# A nanobody against an ABC transporter ATPase

The target is an ABC transporter ATPase from a Gemmatimonadota bacterium.

Target sequence: MMTRSPGGRPSPHRGDAGLEDFPGSARIWIFGTDRALEAREAEDLLGSVDEFLQAWAAHGVPLRAARTWRHGRFLIVAVDMERVPPSGCSIDSLVHVLRDLEGRLGARFLGNEAVWYRDEGGVIQRASRPEFRELARRGGVTPRSVVFDNSITALSELRAGRWEGPASERWHAALF

Starting nanobody, numbered sequentially: EVQLVESGGGLVQAGGSLRLSCVASGISIAFDAMAWYRQPPGNERDWVATIEKGATRYADSVKGRFTVSRDNAKNTLYLQMNSLEPEDTATYYCWDVDEVIWGQGTLVTVSS

Predicted structure:
């Protein structure tokens, strides 16, 4: 059980709340929604994900998995790779559950080329890469703008602050 | 034990003001998105306002009359309600968006 004592613990706003007991080697997936979900929608999403995680397995062996939900926009799923790594079928089943939820909620979670960023008011927005480049050209975003790098794959990267932060420090720098 | 406890509700005449509080225990709300919802009698819960890192959003029906804020030192979310109308009568709920946790609710009754 991880404690909240100082030393060896990341900043409290690093996004891994609920994953404190997982090793840094844990594999993560970050799914950004195309719109903010309302309370009822979030309850439905997370109830379905929690139900799925209870039964999630690779080759019949249960996975040690958890999720966290951040900012009303991001589902983060983690698997403890030091216990049982997920199989391709395991990953396919996760994608299948999320695709069914997309249909039921009328929202998208399985996007792949979008940019999530905070606008001037601090509100999380989603743009295509061409839209984000146009925002940059017009001065609506800058290299100092906060973006979310949903492509990170390890819990250690999330704990190190690589998920949310200035665009200049992430792959998004190439969009300016 | 994680709890959100609302207070500050009551009976108020139309045109009046109330300030609702939501005190969190067992978690820090400093970095969470937090929201207020309300449930008018016989109706579903409706979104009222959200605050995240200082960004605020409001339902059209309350813009200009209600202000959401928080005091991280007190681990407390606030809803300042001004120019209250009978249509604002509802049970008001605090909602932690990130933890997906409701408060108990506090009743606001606005009389004409």
């Amino acid at each position: 059980m991880m404690t909240r004592s100082p030393g060896g613990r990341p900043s409290p706003h690093r996004g891994d709340a609920g994953l404190e007991d997982f090793p840094g080697s844990a594999r993560i997936w970050i799914f950004g929604t195309d719109r903010a979900l309302e309370a009822r929608e979030a309850e439905d999403l997370l109830g379905s994900v929690d139900e799925f995680l209870q039964a999630w397995a690779a080759h019949g062996v249960p996975l040690r998995a958890a999720r966290t939900w951040r900012h009303g926009r991001f589902l983060i799923v983690a698997v403890d790779m030091e216990r049982v790594p997920p199989s391709g079928c395991s990953i396919d089943s996760l994608v299948h559950v999320l695709r069914d939820l997309e249909g039921r909620l009328g929202a998208r979670f399985l996007g792949n080329e979008a940019v999530w960023y905070r606008d001037e008011g601090g509100v999380i927005q989603r743009a295509s890469r061409p839209e984000f480049r146009e925002l940059a050209r017009r001065g609506g975003v800058t290299p100092r703008s906060v973006v979310f790098d949903n492509s990170i794959t390890a819990l250690s990267e999330l704990r190190a602050g690589r998920w949310e932060g200035p665009a200049s420090e992430r792959w998004h720098a190439a969009l300016f | 034990e994680v709890q959100l406890v609302e207070s500050g509700g009551g009976l108020v005449q139309a045109g009046g003001s109330l300030r609702l509080s939501c005190v969190a225990s067992g978690i820090s709300i400093a970095f969470d998105a937090m929201a207020w919802y309300r449930q008018p009698p016989g109706n579903e819960r409706d979104w009222v306002a959200t605050i995240e890192k200082g960004a605020t959003r409001y339902a059209d029906s309350v813009k200009g009359r209600f202000t959401v804020s928080r005091d991280n030192a007190k681990n407390t979310l606030y809803l300042q309600m001004n120019s209250l109308e009978p249509e604002d009568t509802a049970t008001y709920y605090c909602w932690d968006v990130d933890e997906v946790i409701w408060g108990q609710g506090t009743l606001v009754t606005v009389s004409s």

Every structure and binding outcome here is a prediction, with no measurement behind it.

## The loops facing the target

What happens with E52L/V100I? In the starting nanobody, our first template, E52 hydrogen-bonds to target H71 and salt-bridges to R118, while V100 rests against target E43 and L46.

Result: By the model, this mutant is much less likely to bind, and it has no reliable pose. Leucine cannot make glutamate's polar bonds, though the bulkier I100 may share the blame.

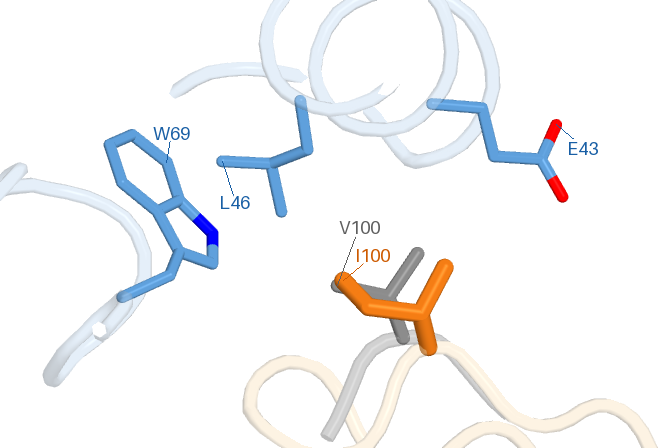
V100I overlaid on the template's pose near target E43, L46 and W69, with the old side chain gray, the new one orange and the target blue. Dashes in these pictures mark polar contacts in a single prediction; the discussion ignores those that don't recur across predictions.

What about three new aromatics, D32F/W95Y/V97Y? Binder D32 salt-bridges to target R70, W95 lies against target A39 and E43, and V97 grazes target W69 and G72.

Result: Predicted binding becomes far less likely, with no convincing placement. The lost charge and the reshaped CDR3 could both contribute.

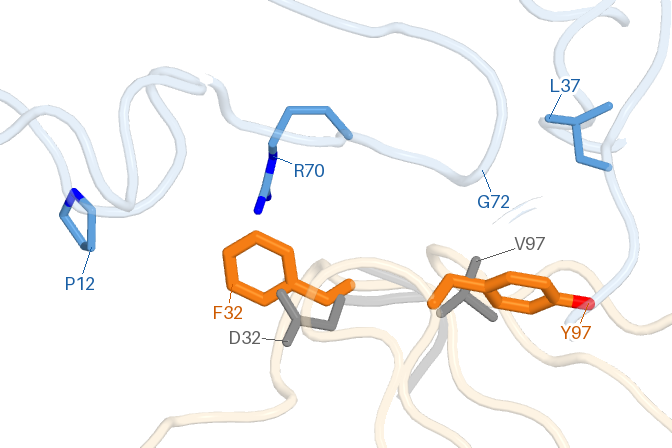
D32F and V97Y overlaid on the template's pose near target P12, L37, R70 and G72.

How does F31S fare? The binder's F31, in CDR1, sits against target P12 and H13.

Result: The model finds this mutant less likely to bind and cannot settle on a pose. Serine probably offers too little surface to replace the ring here.

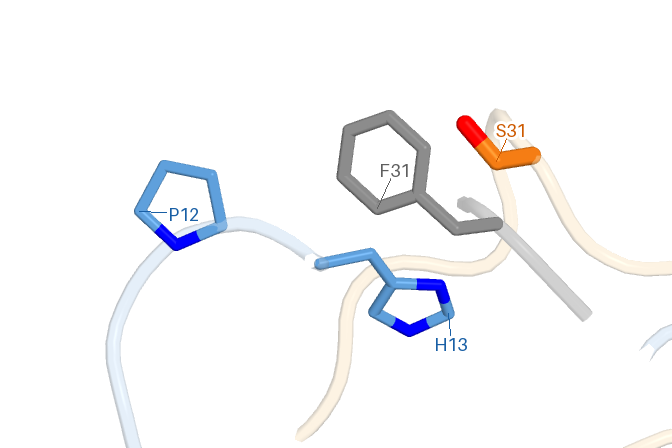
F31S beside target P12 and H13.

What do the conservative changes E52D/A55G/D98E do? Binder E52 holds target H71 and R118, and A55 touches target G122. Binder D98 salt-bridges to target R70 and hydrogen-bonds to the H71 backbone.

Result: Binding is much less likely in the model, and the pose is uncertain. The charges are preserved, so side-chain reach or loop flexibility may be responsible.

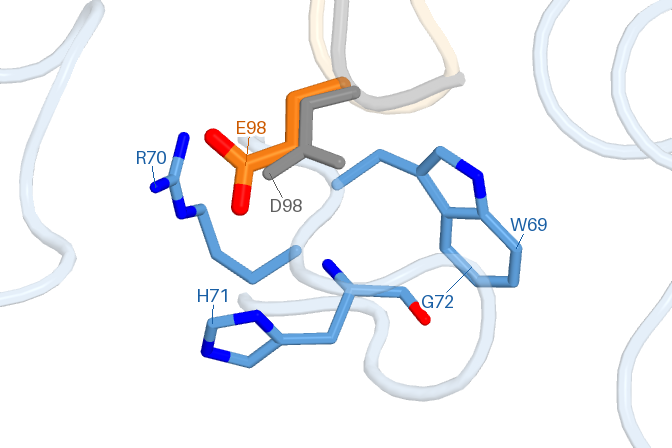
D98E overlaid on the template's pose near target W69, R70, H71 and G72.

And A55G alone, at the CDR2 position touching target G122?

Result: It too is far less likely to bind, by the model, with no dependable pose. The alanine's small contact, or its restraint on the backbone, seems to matter in this template.

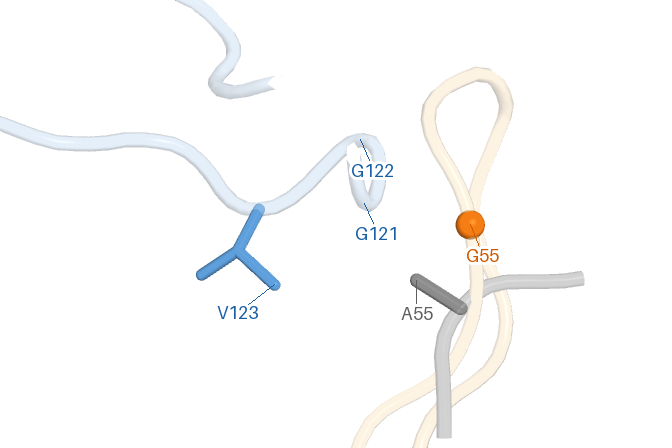
A55G beside target G121, G122 and V123.

## CDR1 and its neighbours

What comes of A30E/A33D? Neither binder alanine has a steady contact with the target.

Result: The model rates this mutant more likely to bind, and it becomes the template. D33 packs against target H71 and takes over its hydrogen bond from binder E52, while binder K53 no longer holds its positive charge close to target R118. E30 makes no steady contact, so D33 is the likelier contributor, though the pair is not separated.

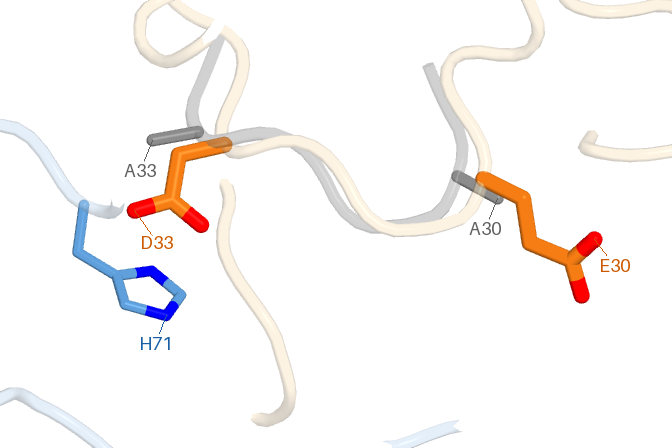
A33D and A30E, with target H71.

How about F31S/E52W? Binder F31 now touches target P12 and bonds to R70 through its own backbone, while E52 only brushes target R118, G122 and I124.

Result: The mutant is about as likely to bind, by the model, and the template stays. In a shifted pose, W52 lies against target R118 and G122, and S31 meets target H13. The salt bridges from binder D32 and E44 to target R70 and R40 disappear, so gains and losses may cancel.

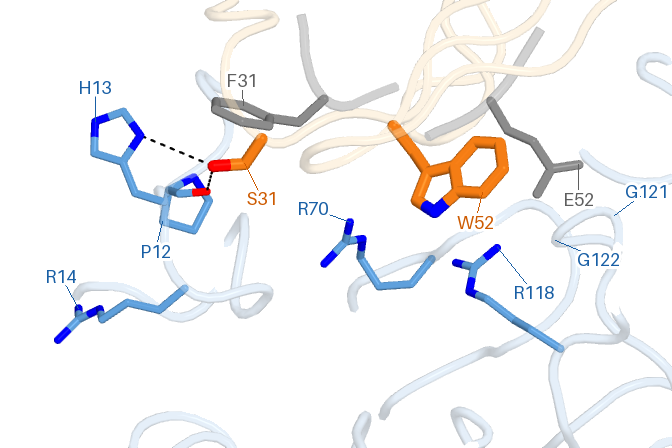
F31S and E52W near target P12, H13, R70, R118 and G122.

What if the pair is M34V/E52W? Binder M34 has no steady target contact, and E52 makes only those glancing ones.

Result: Computed binding is far less likely. The pose shifts, W52 meets target H71, R118 and E164, and contacts with target A39, R40 and G122 are lost. Position 34 usually points into a nanobody's core, so valine may disturb the support for the loops.

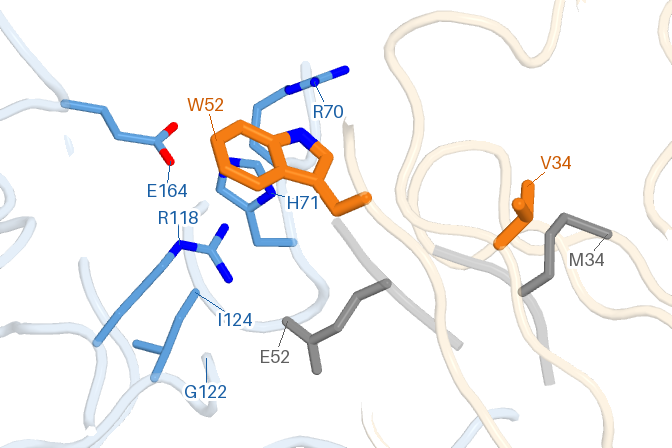
E52W and M34V, with target H71, R118, G122 and E164.

Where does D32F/D98L/V100Y lead? Both binder aspartates pair with target R70, and V100 touches target E43, L46 and W69.

Result: The model makes binding much less likely and finds no trustworthy pose. Stripping both acidic partners from target R70 is a plausible cause, as is crowding by the tyrosine.

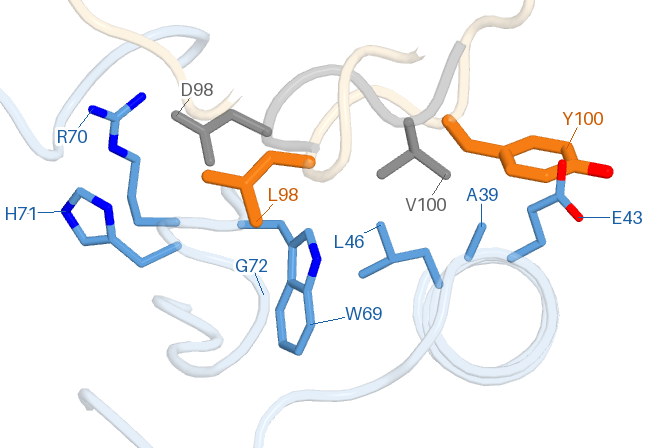
D98L and V100Y overlaid on the template's pose near target E43, L46, W69 and R70.

What does F31S/G54Q do? Binder F31 rests on target P12, and G54 skims target G121 and G122.

Result: This mutant is predicted to be less likely to bind. S31 hydrogen-bonds to the backbone of target P12, but Q54 finds no steady partner. Binder D32 loses target R70 and binder A55 loses target V123, which may outweigh the new bond.

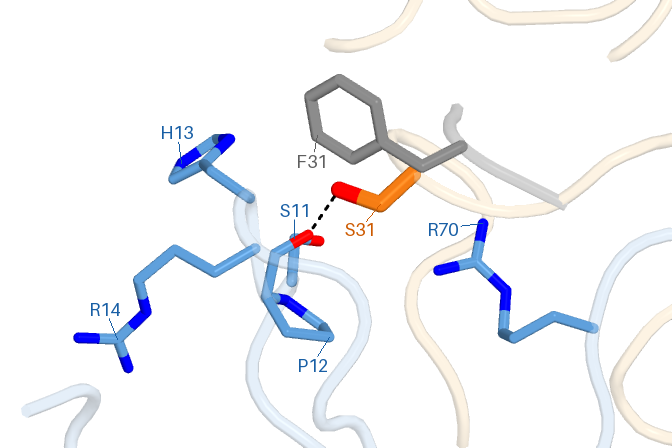
F31S near target P12, H13 and R70.

What follows from D33A/K53G? Binder D33 hydrogen-bonds to target H71, and K53 lies along target R118.

Result: By the model, binding is far less likely. Neither new residue keeps a steady contact. Binder E52 resumes its bond to target H71, apparently without making up for the combined loss.

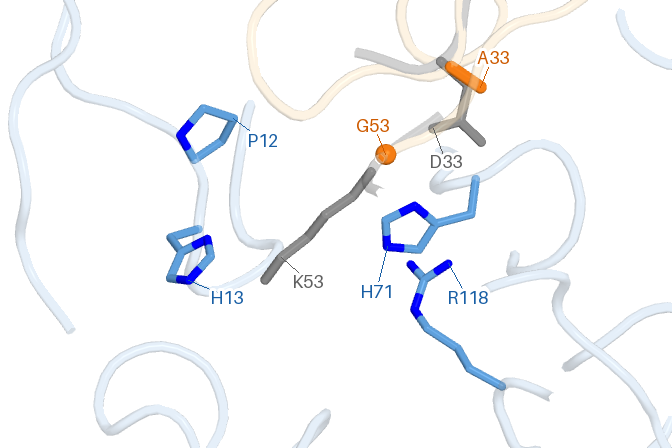
K53G and D33A, with target P12, H13, H71 and R118.

How does F31L/E52D/D98F compare? Binder F31 touches target P12, E52 grazes the target around R118, and D98 grips target R70 and the H71 backbone.

Result: The mutant is much less likely to bind in the model, which cannot place it with confidence. Phenylalanine can make neither of D98's polar bonds, making it a leading suspect among the three.

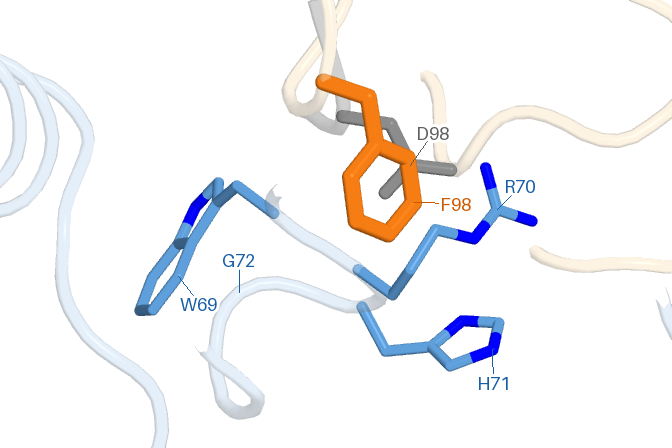
D98F overlaid on the template's pose near target W69, R70, H71 and G72.

## CDR2 and the target's R118 to V123 stretch

What about S28D/E52W/E99Q? Binder S28 and E99 have no steady contacts, and E52 lightly touches target R118, G122 and I124.

Result: Binding is more likely, by the model, and this mutant becomes the template. W52 settles against target R118 and G122, and V100 reaches target A42 as the pose shifts. Binder D32 and E44 lose their salt bridges, and Y37 stops packing against target A39. The broad indole may compensate, but with E52W's mixed history, the other two changes may matter as well.

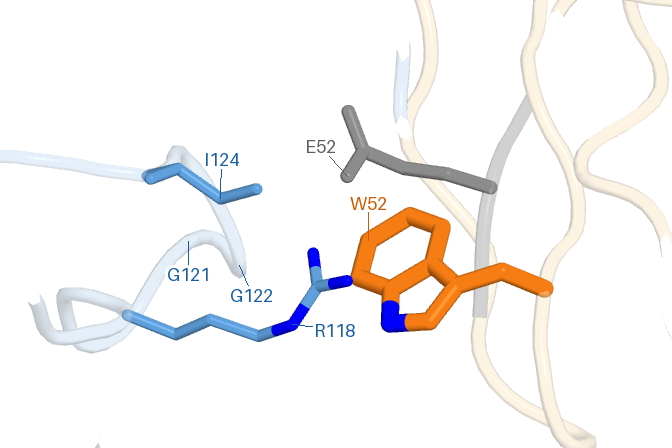
E52W beside target R118, G121, G122 and I124.

What does A55G do in this template, where binder A55 has no steady target contact?

Result: The model now finds the mutant more likely to bind, and it is the new template. G55 makes no steady contact either, but binder R57 gains packing against target G121 and G122. With no alanine contact left to lose, glycine may free the loop to bring R57 closer.

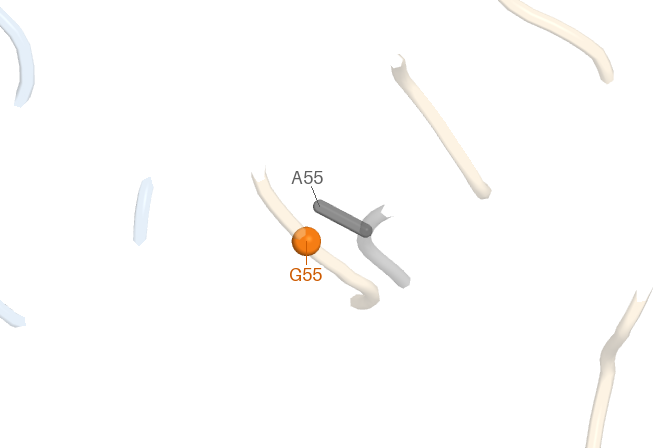
A55G, with no target residue near enough to draw.

How does G26N/R57K turn out? Binder G26 grazes target P10, and R57 spans target G121, G122 and V123.

Result: Predicted binding is much less likely. The N26 backbone bonds to target R9 and V100 gains target L46, but K57 keeps only target V123. Lysine lacks arginine's flat guanidinium group, which may suit the exposed backbone of the glycines, although N26 could also carry a cost.

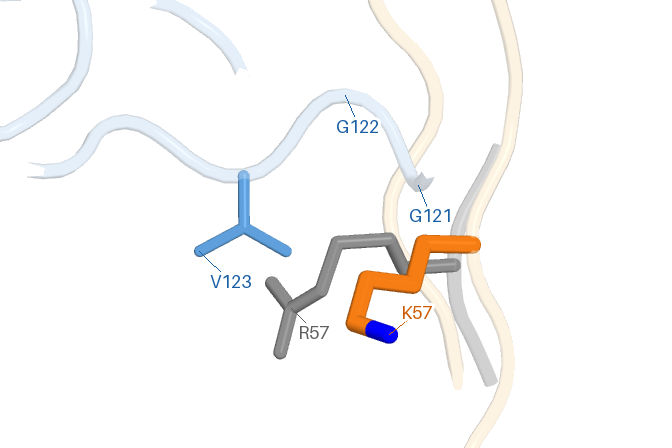
R57K beside target G121, G122 and V123.

## Target R70, H71 and the flanking patches

What is the effect of D33G? Binder D33 packs against target H71 and hydrogen-bonds to it.

Result: The mutant is far less likely to bind, by the model, and no clear pose emerges. The bond to H71 is probably important, especially with no binder E52 to step in, and glycine may also loosen CDR1.

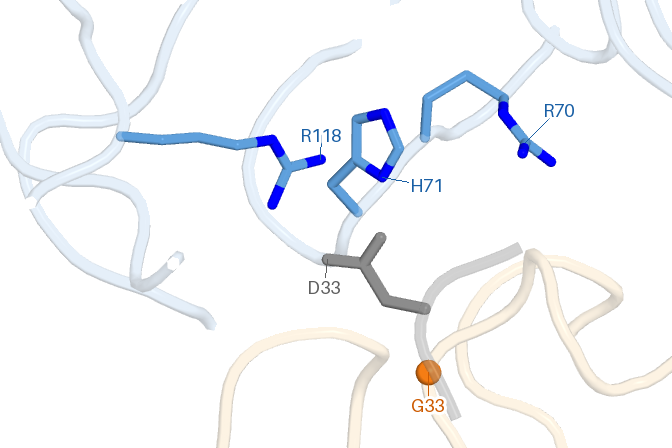
D33G near target R70, H71 and R118.

And D98G? This binder aspartate packs and pairs with target R70 and bonds to the H71 backbone.

Result: Modelled binding again becomes much less likely, without a reliable pose. This single change suggests that the aspartate anchors CDR3, though added flexibility may contribute.

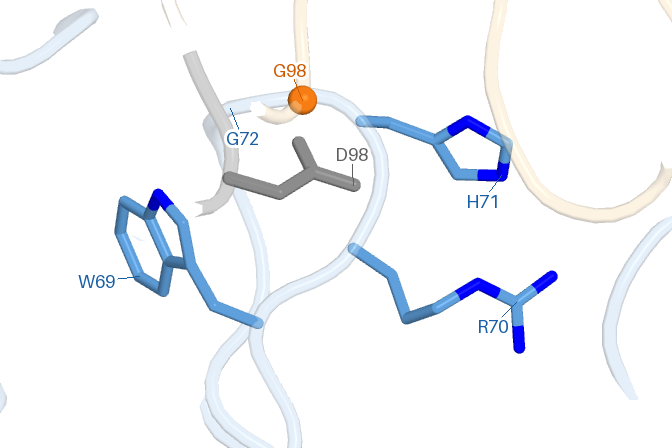
D98G near target W69, R70, H71 and G72.

What happens with G26D/F31L/R57F? Binder G26 brushes target P10, F31 rests on target P12, and R57 covers target G121 to V123.

Result: The model judges this mutant far less likely to bind. D26 has no steady contact, L31 touches target H13 instead of P12, and F57 keeps target G122 and V123 but misses G121. These modest differences do not fully explain so large a drop.

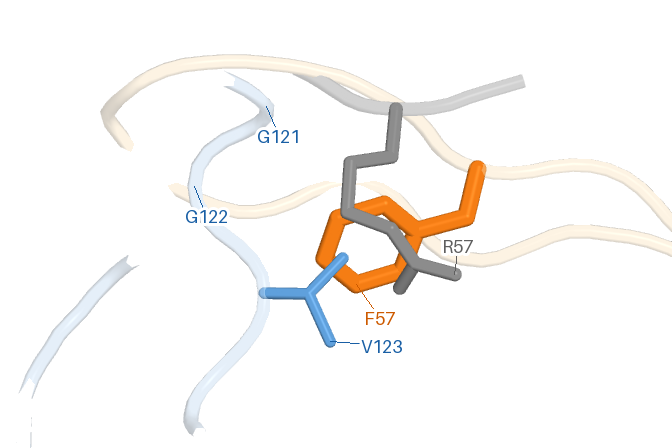
R57F beside target G121, G122 and V123.

## The whole interface

The best design carries S28D/A30E/A33D/E52W/A55G/E99Q and is, by the model, far more likely to bind than the start, with a confidently predicted interface.

Final sequence: EVQLVESGGGLVQAGGSLRLSCVASGIDIEFDDMAWYRQPPGNERDWVATIWKGGTRYADSVKGRFTVSRDNAKNTLYLQMNSLEPEDTATYYCWDVDQVIWGQGTLVTVSS

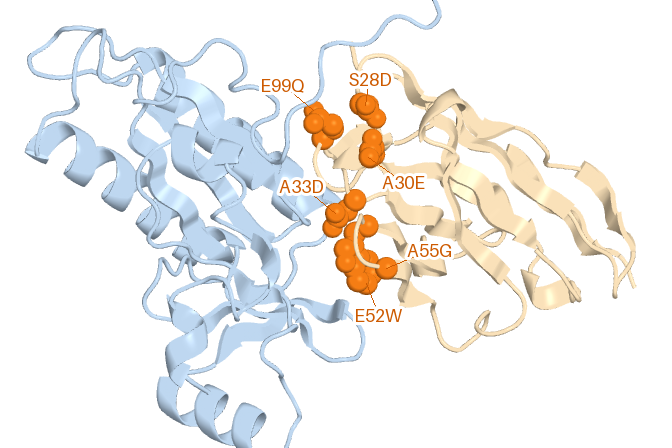
The final complex, with the target pale blue, the binder pale orange and the side chains that differ from the start as orange spheres.

The predictions favor aspartates at binder positions 33 and 98, facing target H71 and R70. Around that polar centre they favor broad, flat side chains: F31 on target P12, W52 on target R118 and G122, and R57 across target G121 to V123. The evidence for W52 and R57 comes only from combined changes. Binder W95, V100 and W102 supply hydrophobic packing on the target helix at A39, A42 and E43.

The predictions argue against removing either central aspartate or shrinking F31. Mutants that enlarge V100 or alter M34 also fare badly, though always alongside other changes. Glycine at binder position 55 depends on context: it is disfavored while alanine touches the target, and favored once the pose has shifted and that contact is gone.